The site on this target, a DNA N(6)-methyladenine demethylase from flowering plants, poses a mixed chemical problem. Leucines and valines lie among lysines, glutamates and aspartates on a surface of strands, loops and helices, so a binder must cover greasy side chains without stranding the charges beside them.

Target sequence: MVLLKNYLSFSDQVNILKTCRDLGLGPGGFYQPGYREGASLHLKMMCLGKNWDPEKSAYEDIRSMDSVKPPMIPAEFNQLVEKAIHDSRGLIERNHKTRNAASQLPLMSPDICIVNFYSATGKLGLHQDRDETPESLKKGLPVVSFSIGNTAEFLYSDERDPENADKVLLESGDVLIFGGKSRHIFHGVKAILPDTTPHALLEETNFRPGRLNLTFRQY

Starting nanobody (VHH): QVQLVESGGGSVQAGGSLRLSCAASGVTLSGNTVGWFRQAPGKQREFVAAILSSGGSTYYADSVKGRFTITRDNAKNTMYLQMDSLKPEDTAVYYCNAQAEVDGILYRNYWGQGTQVTVSS

This is the structural model for those sequences.
Amino acid sequence: MVLLKNYLSFSDQVNILKTCRDLGLGPGGFYQPGYREGASLHLKMMCLGKNWDPEKSAYEDIRSMDSVKPPMIPAEFNQLVEKAIHDSRGLIERNHKTRNAASQLPLMSPDICIVNFYSATGKLGLHQDRDETPESLKKGLPVVSFSIGNTAEFLYSDERDPENADKVLLESGDVLIFGGKSRHIFHGVKAILPDTTPHALLEETNFRPGRLNLTFRQY
Amino acid sequence: QVQLVESGGGSVQAGGSLRLSCAASGVTLSGNTVGWFRQAPGKQREFVAAILSSGGSTYYADSVKGRFTITRDNAKNTMYLQMDSLKPEDTAVYYCNAQAEVDGILYRNYWGQGTQVTVSS
Repeated sequence: MVLLKNYLSFSDQVNILKTCRDLGLGPGGFYQPGYREGASLHLKMMCLGKNWDPEKSAYEDIRSMDSVKPPMIPAEFNQLVEKAIHDSRGLIERNHKTRNAASQLPLMSPDICIVNFYSATGKLGLHQDRDETPESLKKGLPVVSFSIGNTAEFLYSDERDPENADKVLLESGDVLIFGGKSRHIFHGVKAILPDTTPHALLEETNFRPGRLNLTFRQY
Repeated sequence: QVQLVESGGGSVQAGGSLRLSCAASGVTLSGNTVGWFRQAPGKQREFVAAILSSGGSTYYADSVKGRFTITRDNAKNTMYLQMDSLKPEDTAVYYCNAQAEVDGILYRNYWGQGTQVTVSS
């Protein structure tokens, strides 16, 4: 697992926030997802590229709930993801002092972006990201996570055990990458720390208090 | 090798004060996200306080606002948690936490071993 602190520039964070707000208000935009037995997740979600249906745990080209095609992933988002992976591979090689450290983090061209918005009470239980193709999973193609807005208490573990999960604070502009050996970690969001969004970002965007998270994958 | 070592825990009566210390070696705390978490018996580890890397802003859990103060002494490479007006509900093992640079923009998350705080009524 690779943590890149304050990797997204201020202008990138502004652009991502404004773009996701505009897309979120339109067709294929944010909704509150449900799961079995009528319970709801404590967040709002939309997908760019392929749609992920949390009730079916499956990808689709058209949203079954409203028959709307998800918006395309903006090209500049894909460019940031590919750059973050490239930079991470170089850092891994320097830190592990091995020729093959970068090969442990495969390249990835995203065709899925799951966008989650967490309010002050937002959370997401421990889960694995395992609905992609068997080949993508076997290769350990990375998941790249952008954090924007309020700081999150992020959980991760090799096991589905929230009491013993490790914790990390993810701040606005942070990028988290898990791939290769770490591709299948259990992870979740325990809590959002209120009033932690940088003031300049709030002033520039007038965004509602909360956390915006973008997770990029290749099917 | 990175180490975070907590000290200053102990027993105190309700309304009393304690000051926890977290000494770091093998990593610099200055400019990094650092914080305190606590775990009471039978509960999950919970957030207490942090100094964020961006601008050095401090944040507190609602349960400790106005009573606890997090500080960092960059010269000693040590973080502190001043705990005033202690309540029995503050009884827990307290852990220091740091995100520290390994190489440029690459960071790792580190934990101390914990120090016990017991507040009697």

Residues are numbered sequentially along each chain, not by an antibody scheme. All structures and binding outcomes here are computed, not measured in the lab. Each trial alters the parent sequence, the best design up to that point.

## Trial 1: Positions 103 and 108

According to the prediction, D103R/R108N, both in CDR3, makes the binder better at holding the target. Asp103 had a salt bridge to the target's Arg94 and a hydrogen bond to Asn95. Arg103 gives up both and lies against Leu91 and Arg94, bringing like charges together. Position 108 goes from grazing the target's His96 to having no stable contact. These contacts do not explain the gain, but both changes enter the parent sequence.

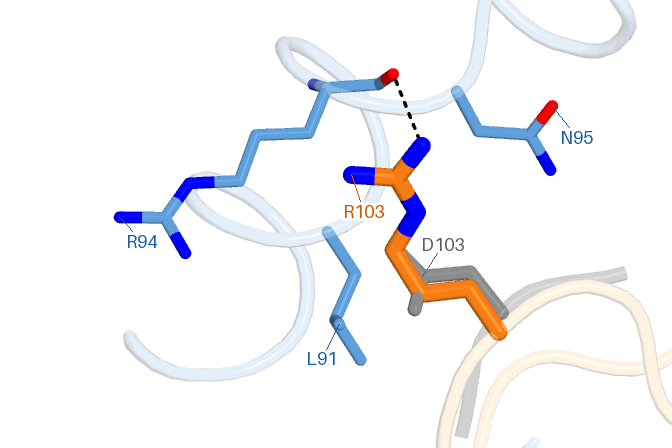
D103R beside the target's Leu91, Arg94 and Asn95, with the old side chain gray, the new one orange and target residues blue. In every panel, a dashed line is a polar contact in that particular model; the text follows the consensus of the predictions, so the two can differ.

## Trial 2: Position 52

The thing to know about L52K is that it greatly weakens the predicted interaction. Leu52, in CDR2, rests against the target's Glu171 and Thr196; with lysine, the complex cannot be modelled reliably. A nearby glutamate might seem to invite a positive charge, but the cost of partly burying lysine may outweigh any pairing. Leu52 stays.

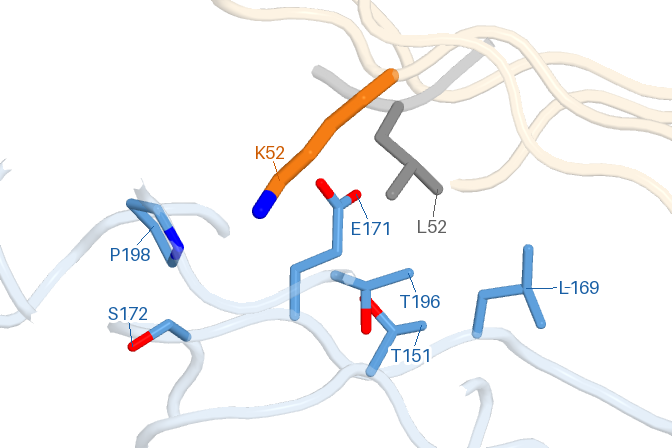
L52K laid onto the earlier pose, near the target's Thr151, Glu171 and Thr196.

## Trial 3: Position 103

R103M, compared with the parent sequence, is predicted to roughly preserve affinity. Methionine removes the like-charge pairing and touches the target's Leu91, Arg94 and Asn95. In the framework, Gln44 gains a hydrogen bond to the target's Lys190, and Phe47 meets Leu193. The tidier contacts bring no clear benefit, and Arg103 is kept.

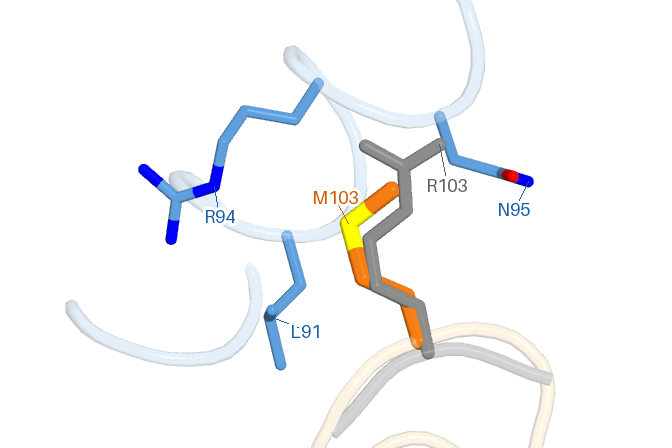
R103M with the target's Leu91, Arg94 and Asn95.

## Trial 4: Position 109

Introduce N109L and what you get is a steep decline in predicted binding, with no trustworthy pose. Asn109, in CDR3, hydrogen-bonds to the backbone of the target's Lys167 and leans on Val168. Leucine is similar in size but has no amide, so it probably leaves that backbone group covered and unpaired. The change is dropped.

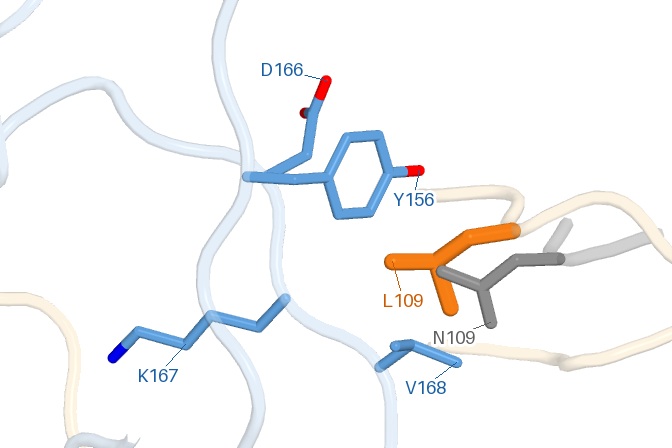
N109L near the target's Asp166, Lys167 and Val168.

## Trial 5: Positions 53 and 108

According to the prediction, S53R/N108R leaves the binder about as good at holding the target as before. In CDR2, Ser53 loses its side-chain hydrogen bonds to the target's Asn6 and Glu171, while Arg53 keeps the backbone bond to Glu171 and reaches Lys5. Neither residue at 108 makes lasting contact. The two changes could be individually neutral or could cancel, and neither is adopted.

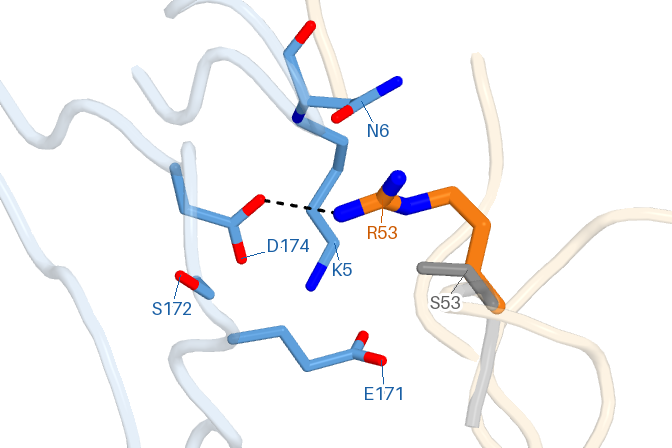
S53R among the target's Lys5, Asn6 and Glu171.

## Trial 6: Positions 99 and 103

Q99M/R103Q sharply weakens the predicted interaction and leaves the pose uncertain. Gln99, in CDR3, hydrogen-bonds to the target's Lys5 and the backbone of Leu169, and also touches Val168. Methionine cannot replace those bonds. Since position 103 has already accepted quite different side chains, Q99M is the likelier cause, though it is not tested alone. Both changes are discarded.

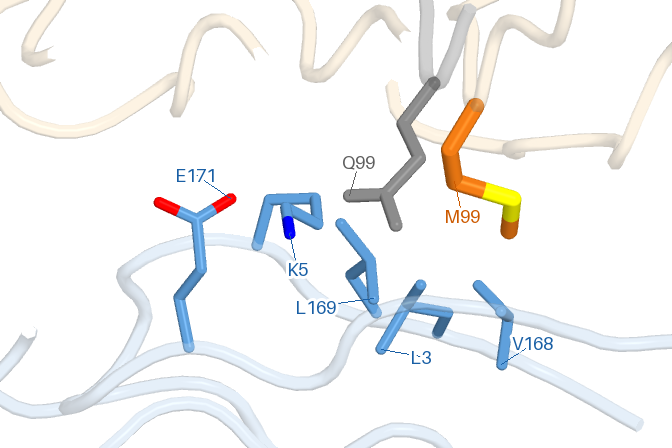
Q99M near the target's Lys5, Val168 and Leu169.

## Trial 7: Positions 99 and 107

Q99M/Y107I, compared with the parent sequence, is predicted to reduce affinity severely, and no dependable pose emerges. Besides the Gln99 amide, this removes the CDR3 ring of Tyr107, which lies across the target's Leu3 and Lys5 while its backbone pairs with Leu3. Either loss could loosen the loop from this strand. The parent sequence stands.

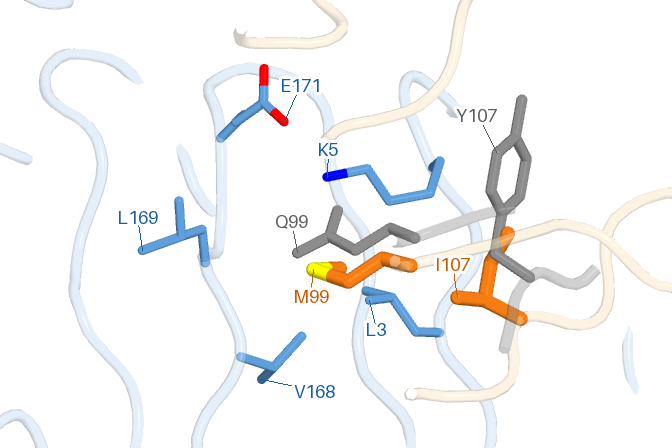
Q99M/Y107I with the target's Leu3, Lys5, Val168 and Leu169.

## Trial 8: Position 110

Introduce Y110V and modelled binding declines. Neither tyrosine nor valine at this CDR3 position touches the target consistently, so the contacts offer no explanation. The ring may support the loop's own shape. Tyr110 is retained.

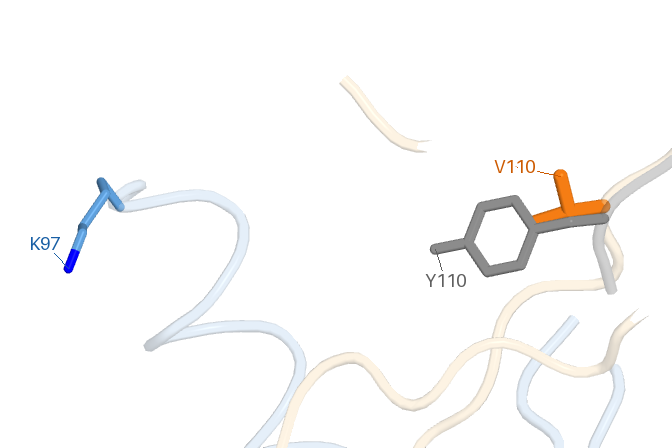
Y110V shown with the target's Lys97.

## Trial 9: Positions 33 and 99

According to the prediction, T33K/Q99L makes the binder much worse at holding the target, with no credible placement. Thr33, in CDR1, fits against the target's Leu169 and Glu171 and hydrogen-bonds to the latter. Lysine may be too long for that space, and leucine at 99 cannot make glutamine's polar bonds. The blame cannot be divided, and neither change is kept.

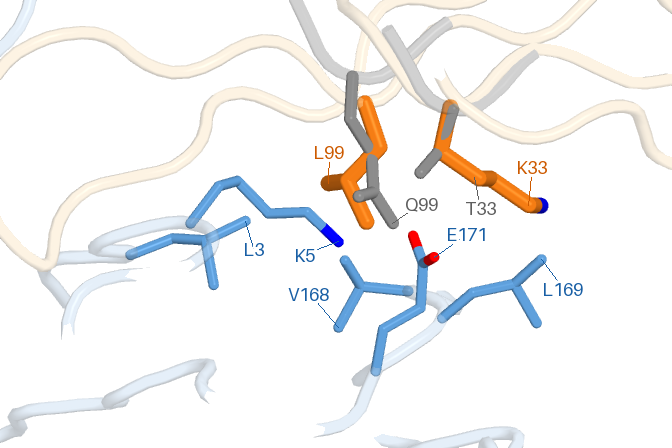
T33K/Q99L laid onto the earlier pose, near the target's Lys5, Leu169 and Glu171.

## Trial 10: Position 103

The thing to know about R103D is that it strengthens the predicted interaction. Aspartate replaces the like-charge pairing with a salt bridge to the target's Arg94 and recovers the hydrogen bond to Asn95. The binder's Ile105 also regains its backbone bond to Lys5, and Gln44 and Phe47 engage Lys190 and Leu193.

This new parent sequence differs from the start only by R108N. The first trial's gain therefore appears to have come from position 108, in spite of Arg103.

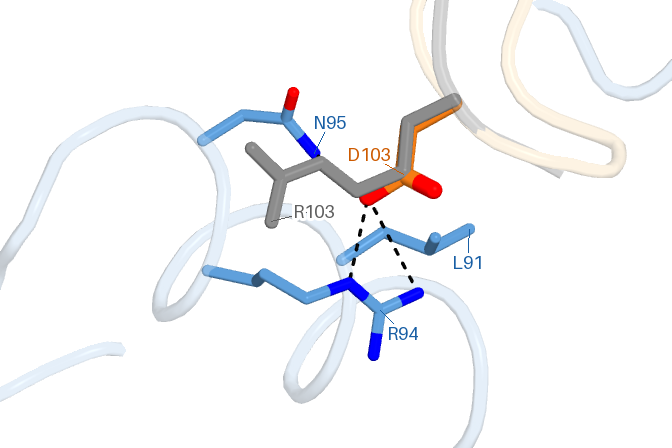
R103D facing the target's Leu91, Arg94 and Asn95.

## Trial 11: Positions 33 and 99

T33K/Q99E, compared with the parent sequence, is predicted to cut affinity drastically, and the pose is unresolved. Both new charges look complementary: Lys33 to the target's Glu171, Glu99 to its Lys5. Yet glutamate lacks the hydrogen-bond donor that Gln99 presumably offers the Leu169 backbone, and Lys33 again displaces a compact, bonded threonine. The pair is rejected.

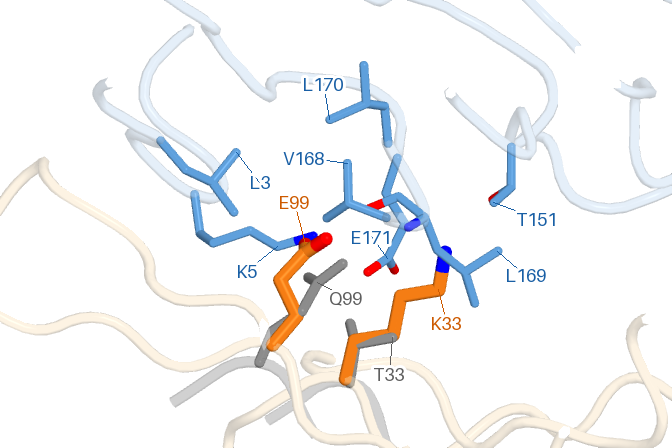
T33K/Q99E laid onto the earlier pose, near the target's Lys5, Leu169 and Glu171.

## Trial 12: Positions 102 and 107

Introduce V102Y/Y107N and what you get is a large drop in predicted binding, along with a shifted pose. Val102 only brushed the target's Asn95, but Tyr102 covers Met1, Val2 and Leu3 and takes over the backbone pairing that Tyr107 had with Leu3. Asn107 is left grazing Tyr156 and Asp166. The binder's Gln99 loses Lys5, and Asp103 loses its salt bridge. Moving the ring along CDR3 seems to put the loop out of register, and the changes are set aside.

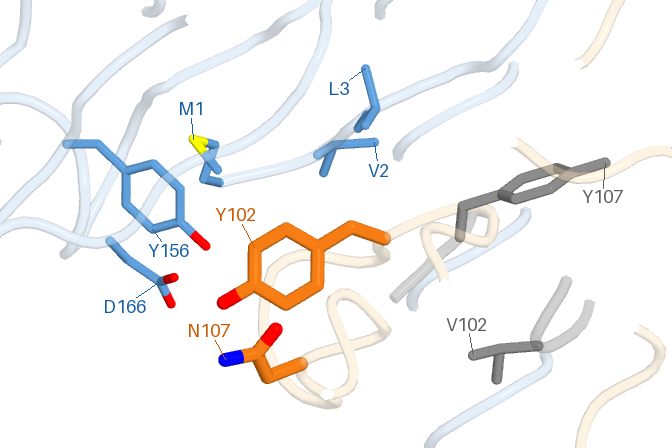
V102Y/Y107N, with the old binder laid onto the new pose, near the target's Met1, Val2, Leu3, Tyr156 and Asp166.

## Trial 13: Position 105

According to the prediction, I105F makes the binder better at holding the target. This CDR3 residue keeps its backbone bond to the target's Lys5 and its contacts with Leu4 and Tyr7, while exchanging Leu91 for Asn6. The binder's Val102 also settles against Asn95. A flat ring probably covers the leucine and tyrosine better than a branched chain does. Phe105 joins the parent sequence.

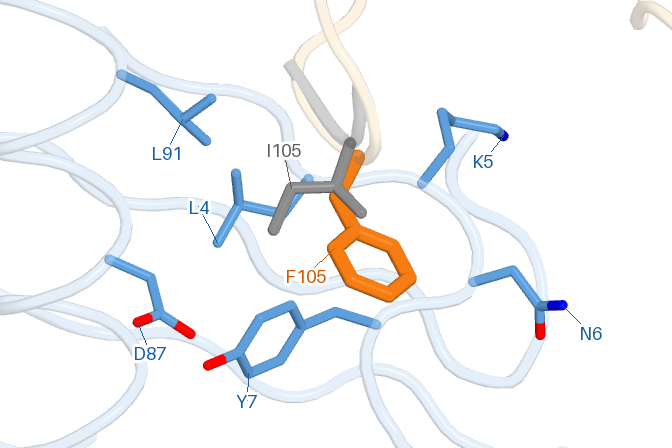
I105F among the target's Leu4, Lys5, Asn6, Tyr7 and Leu91.

## Trial 14: Positions 105 and 107

F105I/Y107S greatly weakens the modelled interaction. Neither new residue keeps a steady contact, so both backbone bonds to the target's Leu3 and Lys5 disappear, as does the bond from the binder's Gln99 to Lys5. Ile105 sat well here while Tyr107 was present, which points to Y107S as the change that dislodges the loop. The side chain at 107 seems to hold the backbone pairing in place. Both rings stay.

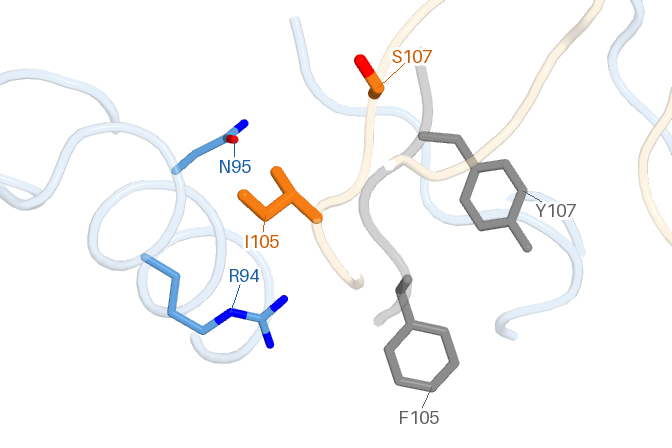
F105I/Y107S, with the old binder laid onto the new pose, shown with the target's Arg94 and Asn95.

## Trial 15: Positions 50 and 53

A50N/S53T, compared with the parent sequence, is predicted to reduce affinity heavily, with no reliable pose. In CDR2, Ala50 just reaches the target's Leu169, and Ser53 bonds to Glu171 through both backbone and side chain. Asparagine may crowd the leucine with a polar group, or threonine's branch may distort the loop. Simple bulk at 53 is a poor explanation, since arginine was accommodated. Neither change goes forward.

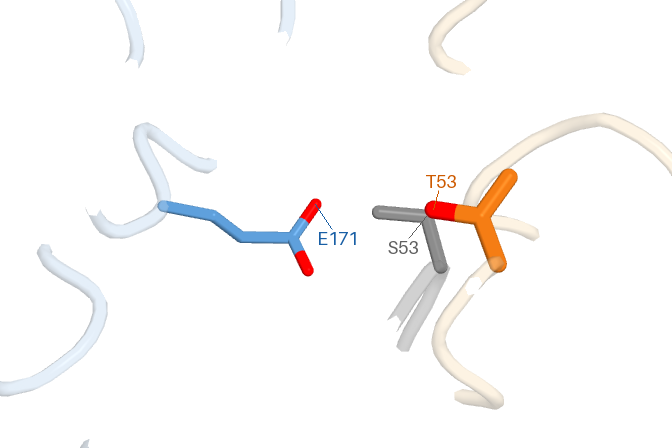
S53T laid onto the earlier pose, beside the target's Glu171.

## Trial 16: Positions 105 and 106

Introduce F105N/L106D and predicted binding falls steeply. Asn105 leaves the target's Leu4, Asn6 and Tyr7, loses the backbone bond to Lys5, and only skims the helix bearing Arg94. Position 106 moves from Leu91 to Val2, and the binder's Gln99 loses Lys5. Two small polar residues probably cannot cover this largely hydrophobic patch. The parent sequence is unchanged.

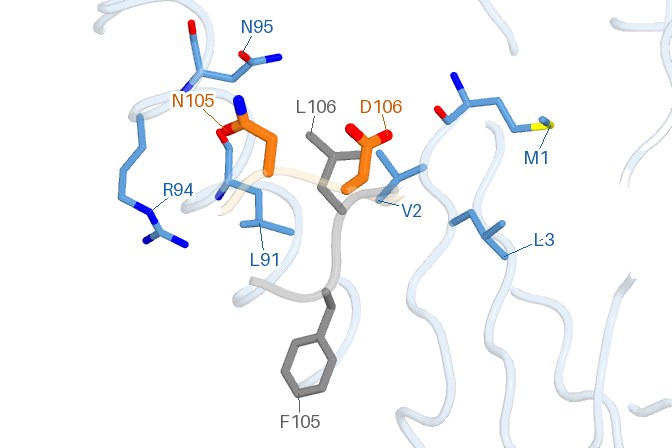
F105N/L106D, with the old binder laid onto the new pose, near the target's Val2, Leu91, Arg94 and Asn95.

## Trial 17: Positions 52 and 105

According to the prediction, L52Y/F105Y makes the binder far worse at holding the target. Tyr105 reproduces the contacts of Phe105. Tyr52 adds the target's Thr151 to Glu171 and Thr196, but the neighbouring Ser53 loses its backbone bond to Glu171. That suggests the larger ring disturbs CDR2, although a cost from the new hydroxyl at 105 cannot be excluded. Both changes are left behind.

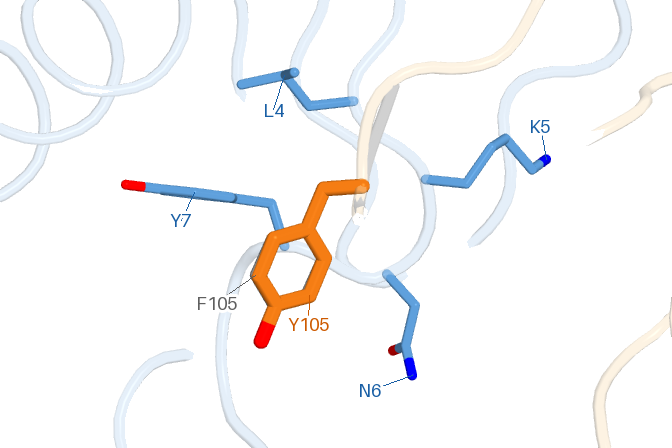
F105Y against the target's Leu4, Lys5, Asn6 and Tyr7.

## Trial 18: Positions 59 and 105

The thing to know about Y59P/F105W is that it strengthens the predicted interaction. Trp105 gives up the target's Asn6 but keeps Leu4, Tyr7 and the backbone bond to Lys5. In CDR2, Pro59 retains Leu193 and Thr196 while losing Pro194. The binder's Ser57 gains a hydrogen bond to the Asp195 backbone, and Ser53 loses its side-chain bond to Glu171. The broader ring, a stiffer CDR2 or both could be responsible. The pair is carried forward.

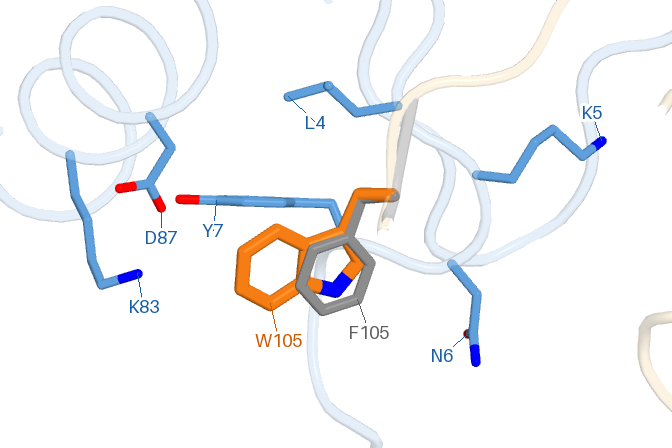
F105W near the target's Leu4, Lys5, Tyr7, Lys83 and Asp87.

## What the target wants

The best design carries Y59P/I105W/R108N. It has a confidently modelled interface and is predicted to bind far better than the starting nanobody.

Final sequence: QVQLVESGGGSVQAGGSLRLSCAASGVTLSGNTVGWFRQAPGKQREFVAAILSSGGSTPYADSVKGRFTITRDNAKNTMYLQMDSLKPEDTAVYYCNAQAEVDGWLYNNYWGQGTQVTVSS

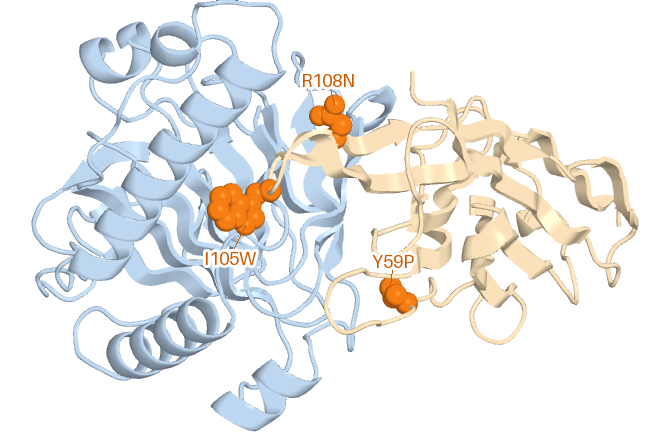
The final complex, with the target pale blue, the binder pale orange and side chains that differ from the start as orange spheres.

The predictions favor a CDR3 whose backbone pairs with the target's Leu3 and Lys5, supported by Tyr107 and a large hydrophobic ring at 105, phenylalanine or tryptophan, over Leu4 and Tyr7. Leu106 covers the target's Leu91, and aspartate is preferred at 103, opposite Arg94. Neutral amides appear to suit 99 and 109, where they bond to the backbone of the target's Leu169 and Lys167, although only 109 is tested alone. Away from the steady contacts, Asn108 and Tyr110 are favored for reasons the interface does not reveal.

Around the target's Glu171, the favored arrangement is compact and uncharged: Thr33, Leu52, and Ser53 and Ser54 supplying hydrogen bonds. Pro59 is compatible with the nearby Leu193 and Thr196. Framework residues Phe37, Gln44, Arg45, Phe47 and Trp111 complete the interface, mainly along the target's Pro162 to Leu169, but are never varied.

The predictions argue against trading backbone-binding amides for hydrophobic groups, removing the ring at 107, putting small polar residues at 105 and 106 together, and placing lysine at 52, or possibly 33, merely because a glutamate is near.